The starting design was a 68-residue minibinder aimed at a CopC domain-containing protein from Paludibacterium.

Target sequence: MPRVPLRQLFGAILLLIAHQTVWAHAHPATMVPAANAAVAAPHEVQMRFTEQLEPALSSIEVSDAQGKKVAGSPSAVDSAAPDTMRRPLPTLATGRYTVKWVAVAKDGHRTHGSYTFNVQ
Starting design: NIIRYIIEEMQKILDDMLEIFQDMEDYYDENFGDGGDGSEEMEEFIDAFNKLYLQIEDAKQALEAELA

Computed backbone of the complex, before any changes:
């Protein structure tokens, strides 16, 4: 069998890496309320991500300072803007709240994170 | 017809997988919320599970397109 020269093997490996390195990593681009903001009680958490999201696998949850999940309708990805996800909120008392999010991109890759905001 | 039956069975599988996914997220949050030991392996498993879910969903949509 003919030997493959080192340069051609190196080029083939780089092409394979380029084809295999495209992972859709959804990261928060905007958050309303913003991380660490002090705001009047919001009616929803809105997050826009850097990638389009899979609606069935992506979510936002909000917890109070005691770690109790706030009530309300589940989050949803905006069908008209699939990089945007909203979580409706009940009337929130004054306090610190934690937003936990899970974002699943169209290739199935999961990212997650959390941040806080304060209701004045 | 048989194509519709297959689509319905695929939907049942997807519904079951969504319940499993939600249980895995709860387990992750309870056990790896701070990114402790073993979280990387669990994240790789969840990614693989989600990829399978989406492949089944894509196959179902392709079959639905044949009925249209």
């Amino acid at each position: 069998m003919p030997r493959v020269p080192l340069r051609q093997l190196f080029g083939a490996i780089l092409l394979l890496i380029a084809h295999q390195t495209v992972w859709a990593h959804a990261h928060p681009a905007t958050m309303v309320p913003a991380a660490n903001a002090a705001v009047a009680a919001p009616h929803e958490v809105q997050m826009r991500f850097t990638e389009q999201l899979e609606p069935a696998l992506s979510s936002i949850e909000v917890s109070d300072a005691q770690g109790k999940k706030v009530a309300g309708s589940p989050s949803a990805v905006d069908s008209a803007a699939p990089d945007t996800m909203r979580r409706p909120l009940p009337t929130l008392a004054t306090g610190r709240y934690t937003v936990k999010w899970v974002a699943v991109a169209k290739d199935g890759h999961r990212t997650h994170g959390s941040y806080t905001f304060n209701v004045q | 017809n048989i194509i519709r039956y297959i689509i319905e069975e695929m939907q049942k599988i997807l519904d079951d997988m969504l319940e499993i996914f939600q249980d895995m997220e709860d387990y992750y949050d309870e056990n790896f919320g701070d990114g402790g030991d073993g979280s990387e392996e669990m994240e790789e498993f969840i990614d693989a599970f989600n990829k399978l879910y989406l492949q089944i969903e894509d196959a179902k949509q392709a079959l639905e397109a044949e009925l249209a």

Structures and binding outcomes alike came from computation, with no experimental measurement behind any of them.

The design set two helices against the target. On helix 1, Leu18 and Phe21 lay against target Ala56 and Leu57, Glu25 packed on Val102 and formed a salt bridge with Arg110, Tyr28 packed on and hydrogen-bonded to His112, and Asp29 paired with Lys100. On helix 2, Glu43 hydrogen-bonded to His112, Ile46 packed on Arg110, and Asp47 hydrogen-bonded to His109 and to the backbone of Arg110. Farther along, Asn50 packed on Leu57 and Gly108, Lys51 on Trp23, and Leu54 on Glu54 and Leu57. Binder Glu57 sat near target Glu54, an unfavorable pairing of like charges. This design was the first current lead.

The first mutant, Phe21Leu/Asp47Glu, left predicted binding essentially unchanged, and the current lead stayed in place. Phe21, on helix 1, had packed on target Leu57; Leu21 made only slight contact there. On helix 2, Glu47 kept its packing on His109 and its hydrogen bond to the backbone of Arg110 but lost the hydrogen bond to His109. Both new side chains kept the character of the old ones, hydrophobic and acidic respectively, which may be why the change was tolerated.

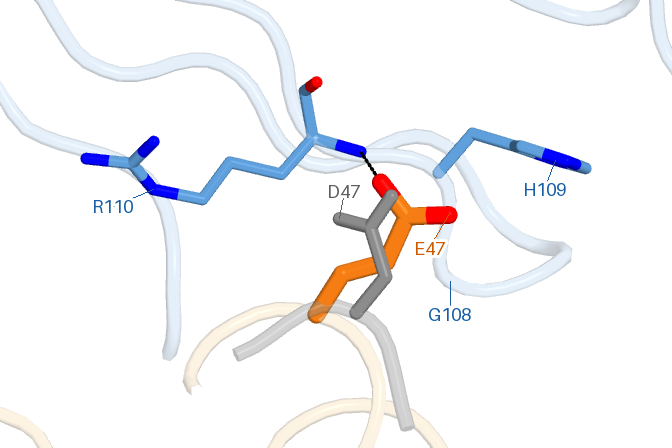
Asp47Glu near target Gly108, His109 and Arg110, with the old side chain in gray, the new one in orange and target residues in blue. Dashes in these pictures mark polar contacts in a single prediction; a bond that most other predictions lack is treated as absent in the text.

Next came Tyr28Phe/Ile46Met, also with no clear predicted gain or loss, so the lead was kept. Phe28 still packed on target His112 but, without a hydroxyl, could not keep Tyr28's hydrogen bond to it. Met46, like Ile46, packed on Arg110. The preserved hydrophobic contacts probably account for the small effect, though Asn50 also picked up a hydrogen bond to the backbone of Gly108.

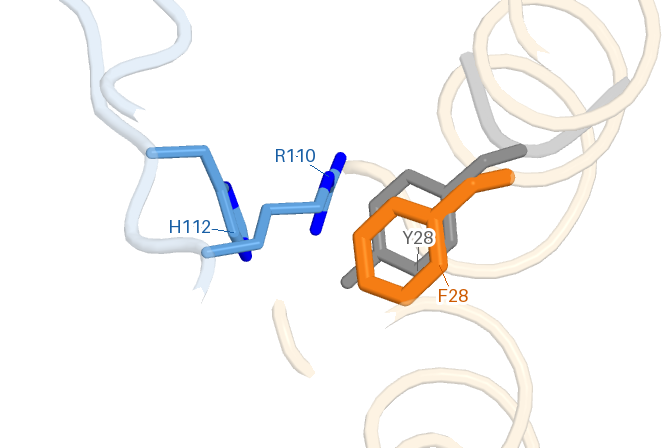
Tyr28Phe beside target Arg110 and His112.

In the Glu43Gln/Asp47Glu mutant, predicted binding was again about level with the current lead, which was not replaced. Glu43, near the start of helix 2, had hydrogen-bonded to target His112. Gln43 turned to Arg110 instead, packing on it and hydrogen-bonding to both its side chain and its backbone. Glu47 again lost the hydrogen bond to His109 while keeping the one to the Arg110 backbone. One set of polar contacts seems to have been traded for another of similar value.

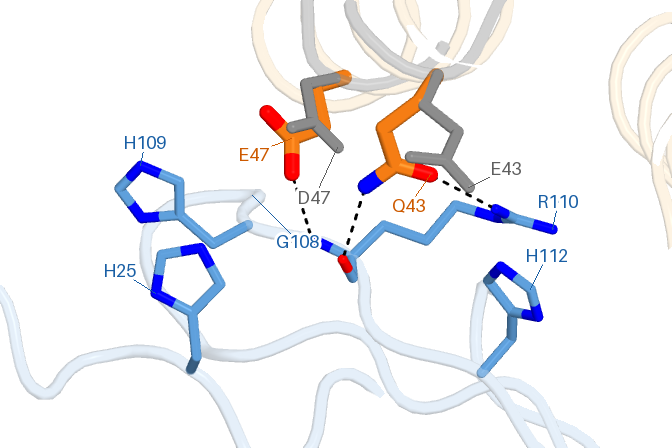
Glu43Gln and Asp47Glu near target His25, Gly108, His109, Arg110 and His112.

Asn50Met/Tyr53Trp brought a large predicted loss, and the lead stood. Both positions are on helix 2: Asn50 had packed on target Leu57 and Gly108, while Tyr53 lightly touched Ala56 and Leu57. The mutant was not placed reliably, so its new contacts could not be read. Trp is bulkier than Tyr and may not have fitted, but the two mutations were not separated.

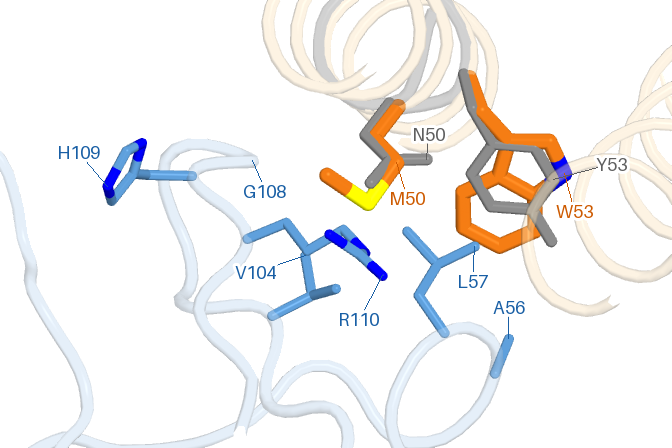
The Asn50Met/Tyr53Trp mutant laid onto the earlier design's pose, with target Ala56, Leu57, Val104, Gly108, His109 and Arg110.

For Glu25Asp/Asp47Ser, the predicted effect was strongly negative, and the mutant was set aside. In the lead, Glu25 held Arg110 through a salt bridge, and Asp47 hydrogen-bonded to His109 and to the Arg110 backbone. Both replacements are shorter, so lost reach is a plausible cause. With no dependable pose, that remains a guess, and neither mutation can be blamed alone.

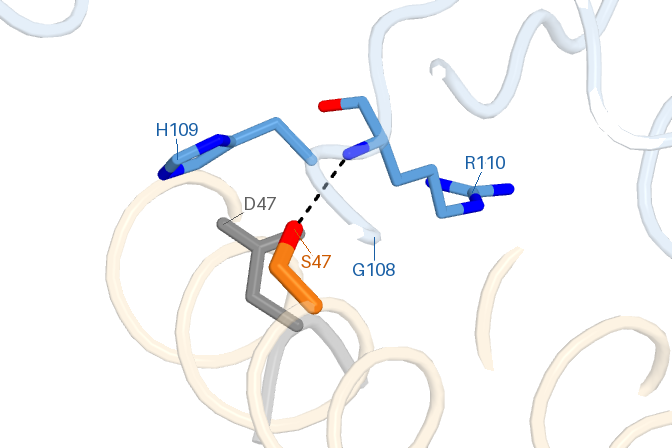
Asp47Ser near target Gly108, His109 and Arg110.

The same two positions were changed in Glu25Asn/Asp47Asn, a mutant with improved predicted binding that became the current lead. Asn25 replaced the salt bridge to target Arg110 with a hydrogen bond and gave up the packing on Val102 and Arg110. Asn47 kept the hydrogen bonds to His109 and the Arg110 backbone and added packing on Trp23. Elsewhere, Phe21 gained packing on Arg110 and Asn50 a hydrogen bond to the Gly108 backbone, while Glu43 lost its hydrogen bond to His112 and Leu54 its packing on Leu57. Asn can hydrogen-bond without carrying a charge, which may suit this polar strip, though the pair was tested only together.

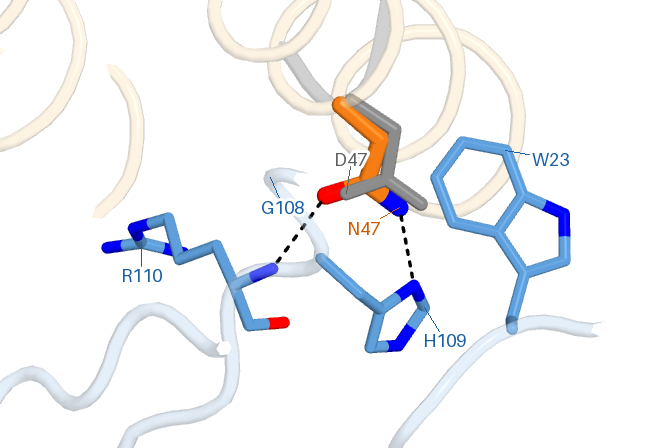
Asp47Asn near target Trp23, Gly108, His109 and Arg110, with the old binder laid onto the new pose.

On this new background, Tyr28His/Tyr53Ser gave a large predicted loss and was not carried forward. Tyr28 had packed on target His112, whereas His28 only grazed His112 and Arg110. Tyr53 had packed on Leu57, and Ser53 had no lasting target contact. A new salt bridge from Glu43 to Arg110 did not compensate, nor did relief of the like-charge pairing between binder Glu57 and target Glu54. The loss of aromatic surface at both positions is a reasonable explanation.

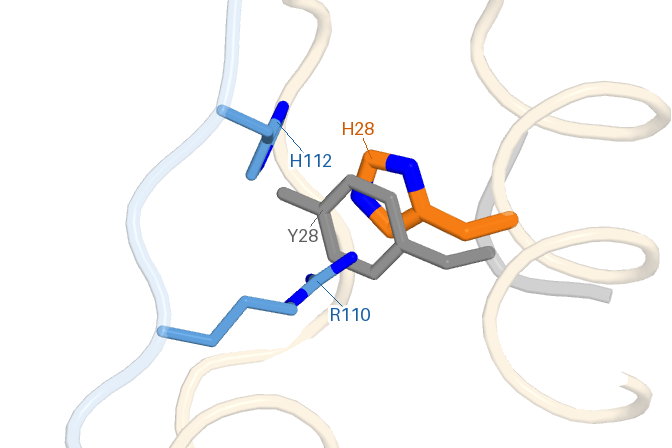
Tyr28His near target Arg110 and His112, with the old binder laid onto the new pose.

With Tyr53Asp/Glu66Asp, predicted binding was again greatly reduced, leaving the lead as it was. Tyr53 had packed on target Leu57; Glu66, toward the end of helix 2, had no steady target contact. No trustworthy pose emerged for the mutant. Since Glu66Asp keeps its charge away from the interface, suspicion falls on Asp53, which puts a small, charged group where an aromatic ring had met a hydrophobic residue.

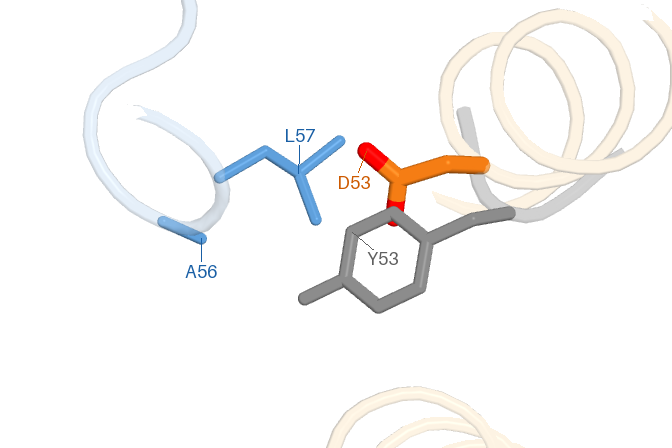
The Tyr53Asp mutation, with the mutant laid onto the earlier design's pose near target Ala56 and Leu57.

The Ile6Thr/Ile46Lys mutant also suffered a large predicted loss and was dropped. Position 6, on helix 1, had no steady target contact before or after. Lys46 still packed on target Arg110, as Ile46 had, but now set one positive charge near another. Phe21 lost its packing on Leu57 and Arg110, and Asn25 its hydrogen bond to Arg110. New salt bridges to Arg110 from Asp37 and Glu43 were not enough. Charge repulsion at position 46 is the likeliest reason.

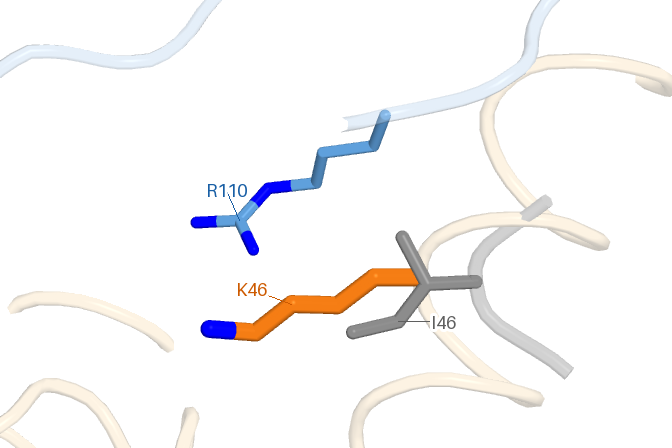
Ile46Lys beside target Arg110.

Leu54Lys/Gln55Phe reduced predicted binding, though less severely, and the current lead remained. Lys54 gained a salt bridge with target Glu54 and packed on both Glu54 and Lys106, where Leu54 had packed on Glu54 alone. Phe55, like Gln55, had no steady target contact. By contacts alone the mutant looked better, so they do not explain the loss.

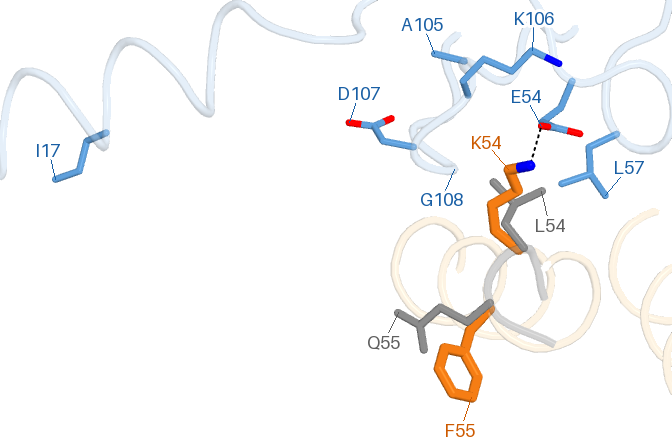
Leu54Lys and Gln55Phe near target Ile17, Glu54, Leu57, Ala105, Lys106, Asp107 and Gly108.

Asp37Pro/Glu43Asn produced a predicted gain and became the new current lead. Asp37 lay in the loop between the helices, and neither it nor Pro37 steadily met the target. Glu43 had only skimmed His112, while Asn43 hydrogen-bonded to both the side chain and the backbone of Arg110. Phe21 lost its packing on Arg110. The new hydrogen bonds may have helped, but Gln43 had made similar ones earlier without a gain, and Pro37 could have contributed by stiffening the loop.

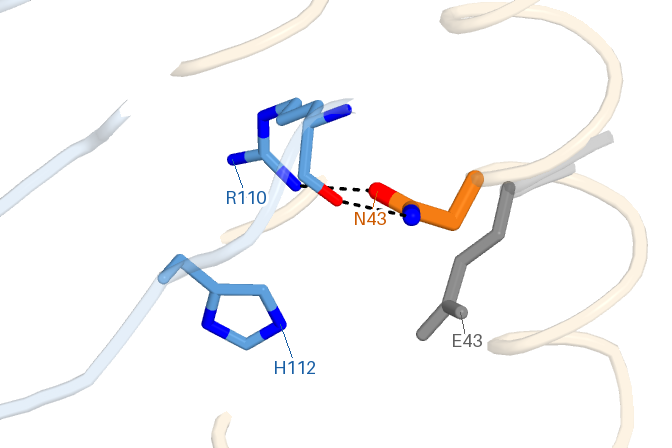
Glu43Asn near target Arg110 and His112.

Measured against that lead, Glu44Val/Lys51His showed a predicted loss and was not adopted. Both residues are on helix 2 and had made only marginal contacts, Glu44 with target Trp23 and Lys51 with Trp23 and Asp107. Val44 made no steady contact; His51 lightly met Asp107 and Gly108. The more telling changes were elsewhere: Asn43 lost both hydrogen bonds to Arg110, and Tyr28 lost its own to His112. Phe21, Asp29 and Tyr53 gained contacts, but the lost hydrogen bonds probably mattered more.

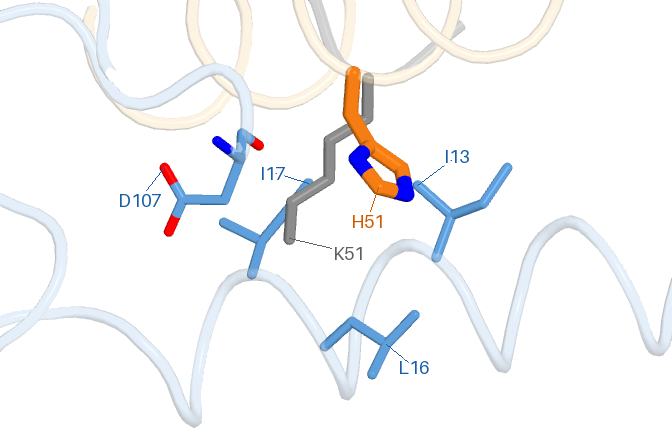
Lys51His near target Ile13, Leu16, Ile17 and Asp107, with the old binder laid onto the new pose.

Phe21Trp/Glu57Tyr led to a large predicted loss, and the lead was retained. Phe21 had packed on target Leu57 and Val104; Trp21 kept only Leu57. Tyr57 removed the like-charge pairing with target Glu54 but found no steady contact of its own, and Leu18 gained packing on Ala56. The larger Trp ring may have been too big for the space Phe21 filled, although Tyr57 could share the blame.

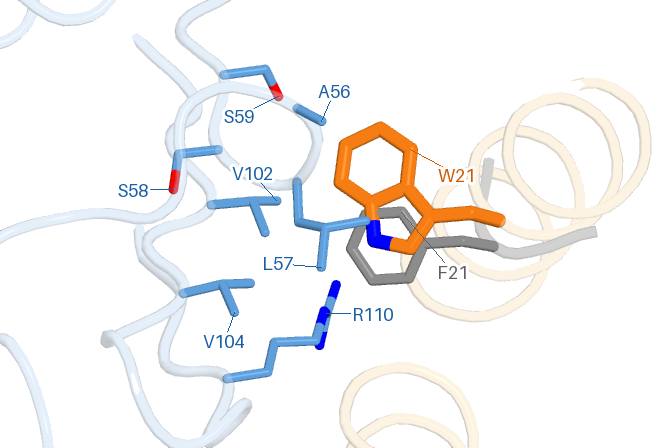
Phe21Trp near target Ala56, Leu57, Ser58, Ser59, Val102, Val104 and Arg110.

In Glu44Tyr/Tyr53Val, predicted binding fell sharply, so nothing was carried forward. Glu44 had lightly touched target Trp23, and Tyr53 had lightly touched Ala56 and Leu57. The mutant's placement was too uncertain to interpret. Val53 is hydrophobic but much smaller than Tyr and lacks its ring, which may have left the space poorly filled; Tyr44 cannot be excluded as a cause.

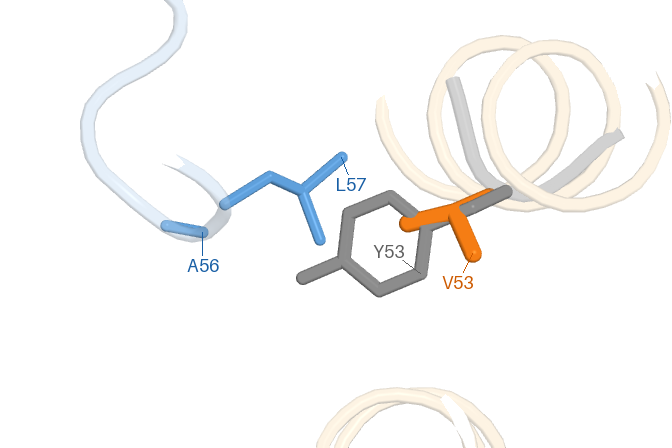
Tyr53Val near target Ala56 and Leu57.

The predicted effect of Phe21Arg/Asn25Glu was negative, and the current lead held. Arg21 still packed on target Leu57 and hydrogen-bonded to its backbone, but it lost Val104 and brought a positive charge close to Arg110. Glu25 restored the starting design's salt bridge with Arg110 and its packing on Val102 and Arg110. Even so, the mutant fell short, perhaps because Arg21 put charge where a hydrophobic side chain had been.

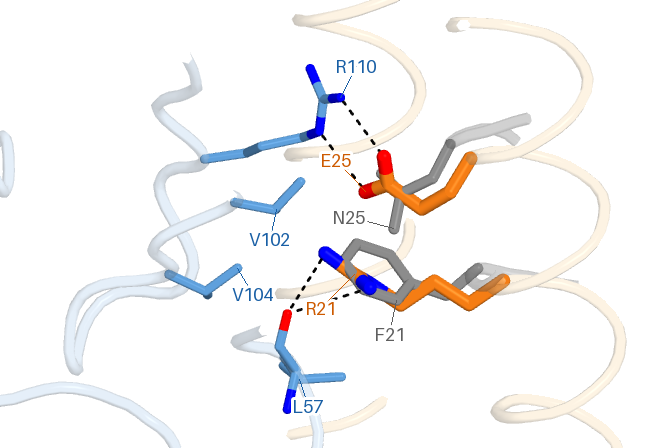
Phe21Arg and Asn25Glu near target Leu57, Val102, Val104 and Arg110.

Asn43Glu/Asn50Met caused a large predicted loss and did not displace the lead. Glu43 merely brushed target Arg110 and His112, giving up both of Asn43's hydrogen bonds to Arg110. Met50 still packed on Leu57 and Gly108 but lost Asn50's hydrogen bond to the Gly108 backbone, which its nonpolar side chain could not replace. Tyr28 also lost its hydrogen bond to His112. New contacts from Phe21, Asn25 and Asp29 did not make up for these losses.

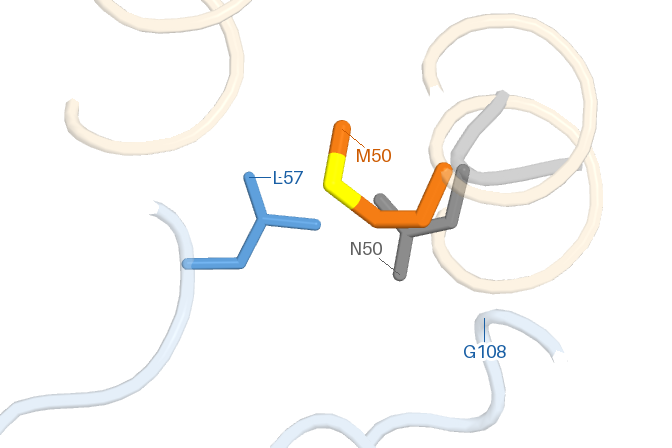
Asn50Met near target Leu57 and Gly108, with the old binder laid onto the new pose.

The overall best was therefore the Asp37Pro/Glu43Asn mutant built on Glu25Asn/Asp47Asn, with a large predicted gain over the starting design and a confidently modelled interface.

Final design: NIIRYIIEEMQKILDDMLEIFQDMNDYYDENFGDGGPGSEEMNEFINAFNKLYLQIEDAKQALEAELA

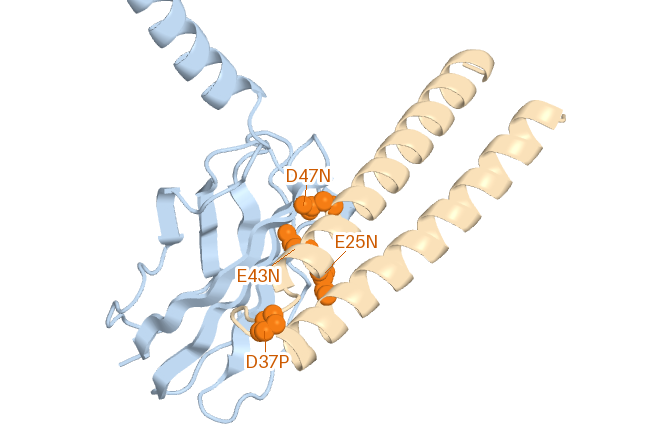
The whole final complex, with the target in pale blue, the binder in pale orange and the side chains that differ from the start as orange spheres.

Taken together, the predictions favor a binder that meets this target with a hydrophobic patch beside a polar strip. At position 21, facing target Leu57 and Val104, they favor a mid-sized hydrophobic side chain: Phe was kept, Leu was tolerated, and the mutants with Trp or Arg lost ground. Position 53, near Ala56 and Leu57, appears to need Tyr, since every mutant with Trp, Ser, Asp or Val there fell far behind, though always with a second mutation. Position 46 favors an uncharged hydrophobic side chain against Arg110, with Ile or Met acceptable and Lys best avoided. At position 28, an aromatic ring against His112 seems to matter more than the hydroxyl, as Phe held level while the mutant with His did not.

Along the strip formed by Gly108, His109 and Arg110, the predictions favor Asn at positions 25, 43, 47 and 50. Position 47 also accepted Glu, but the mutant with the shorter Ser failed. Asn50 looks worth keeping, because both mutants with Met did badly. The gains at 25 and 47 came as a pair, and the gain at 43 came with Pro37, so their separate shares are unknown. Extra positive charge near Arg110 is best avoided, and a new salt bridge is no guarantee of a gain, as Lys54 showed. The like-charge pairing of binder Glu57 with target Glu54 remains an open weakness, since the one mutation made there was paired with Phe21Trp.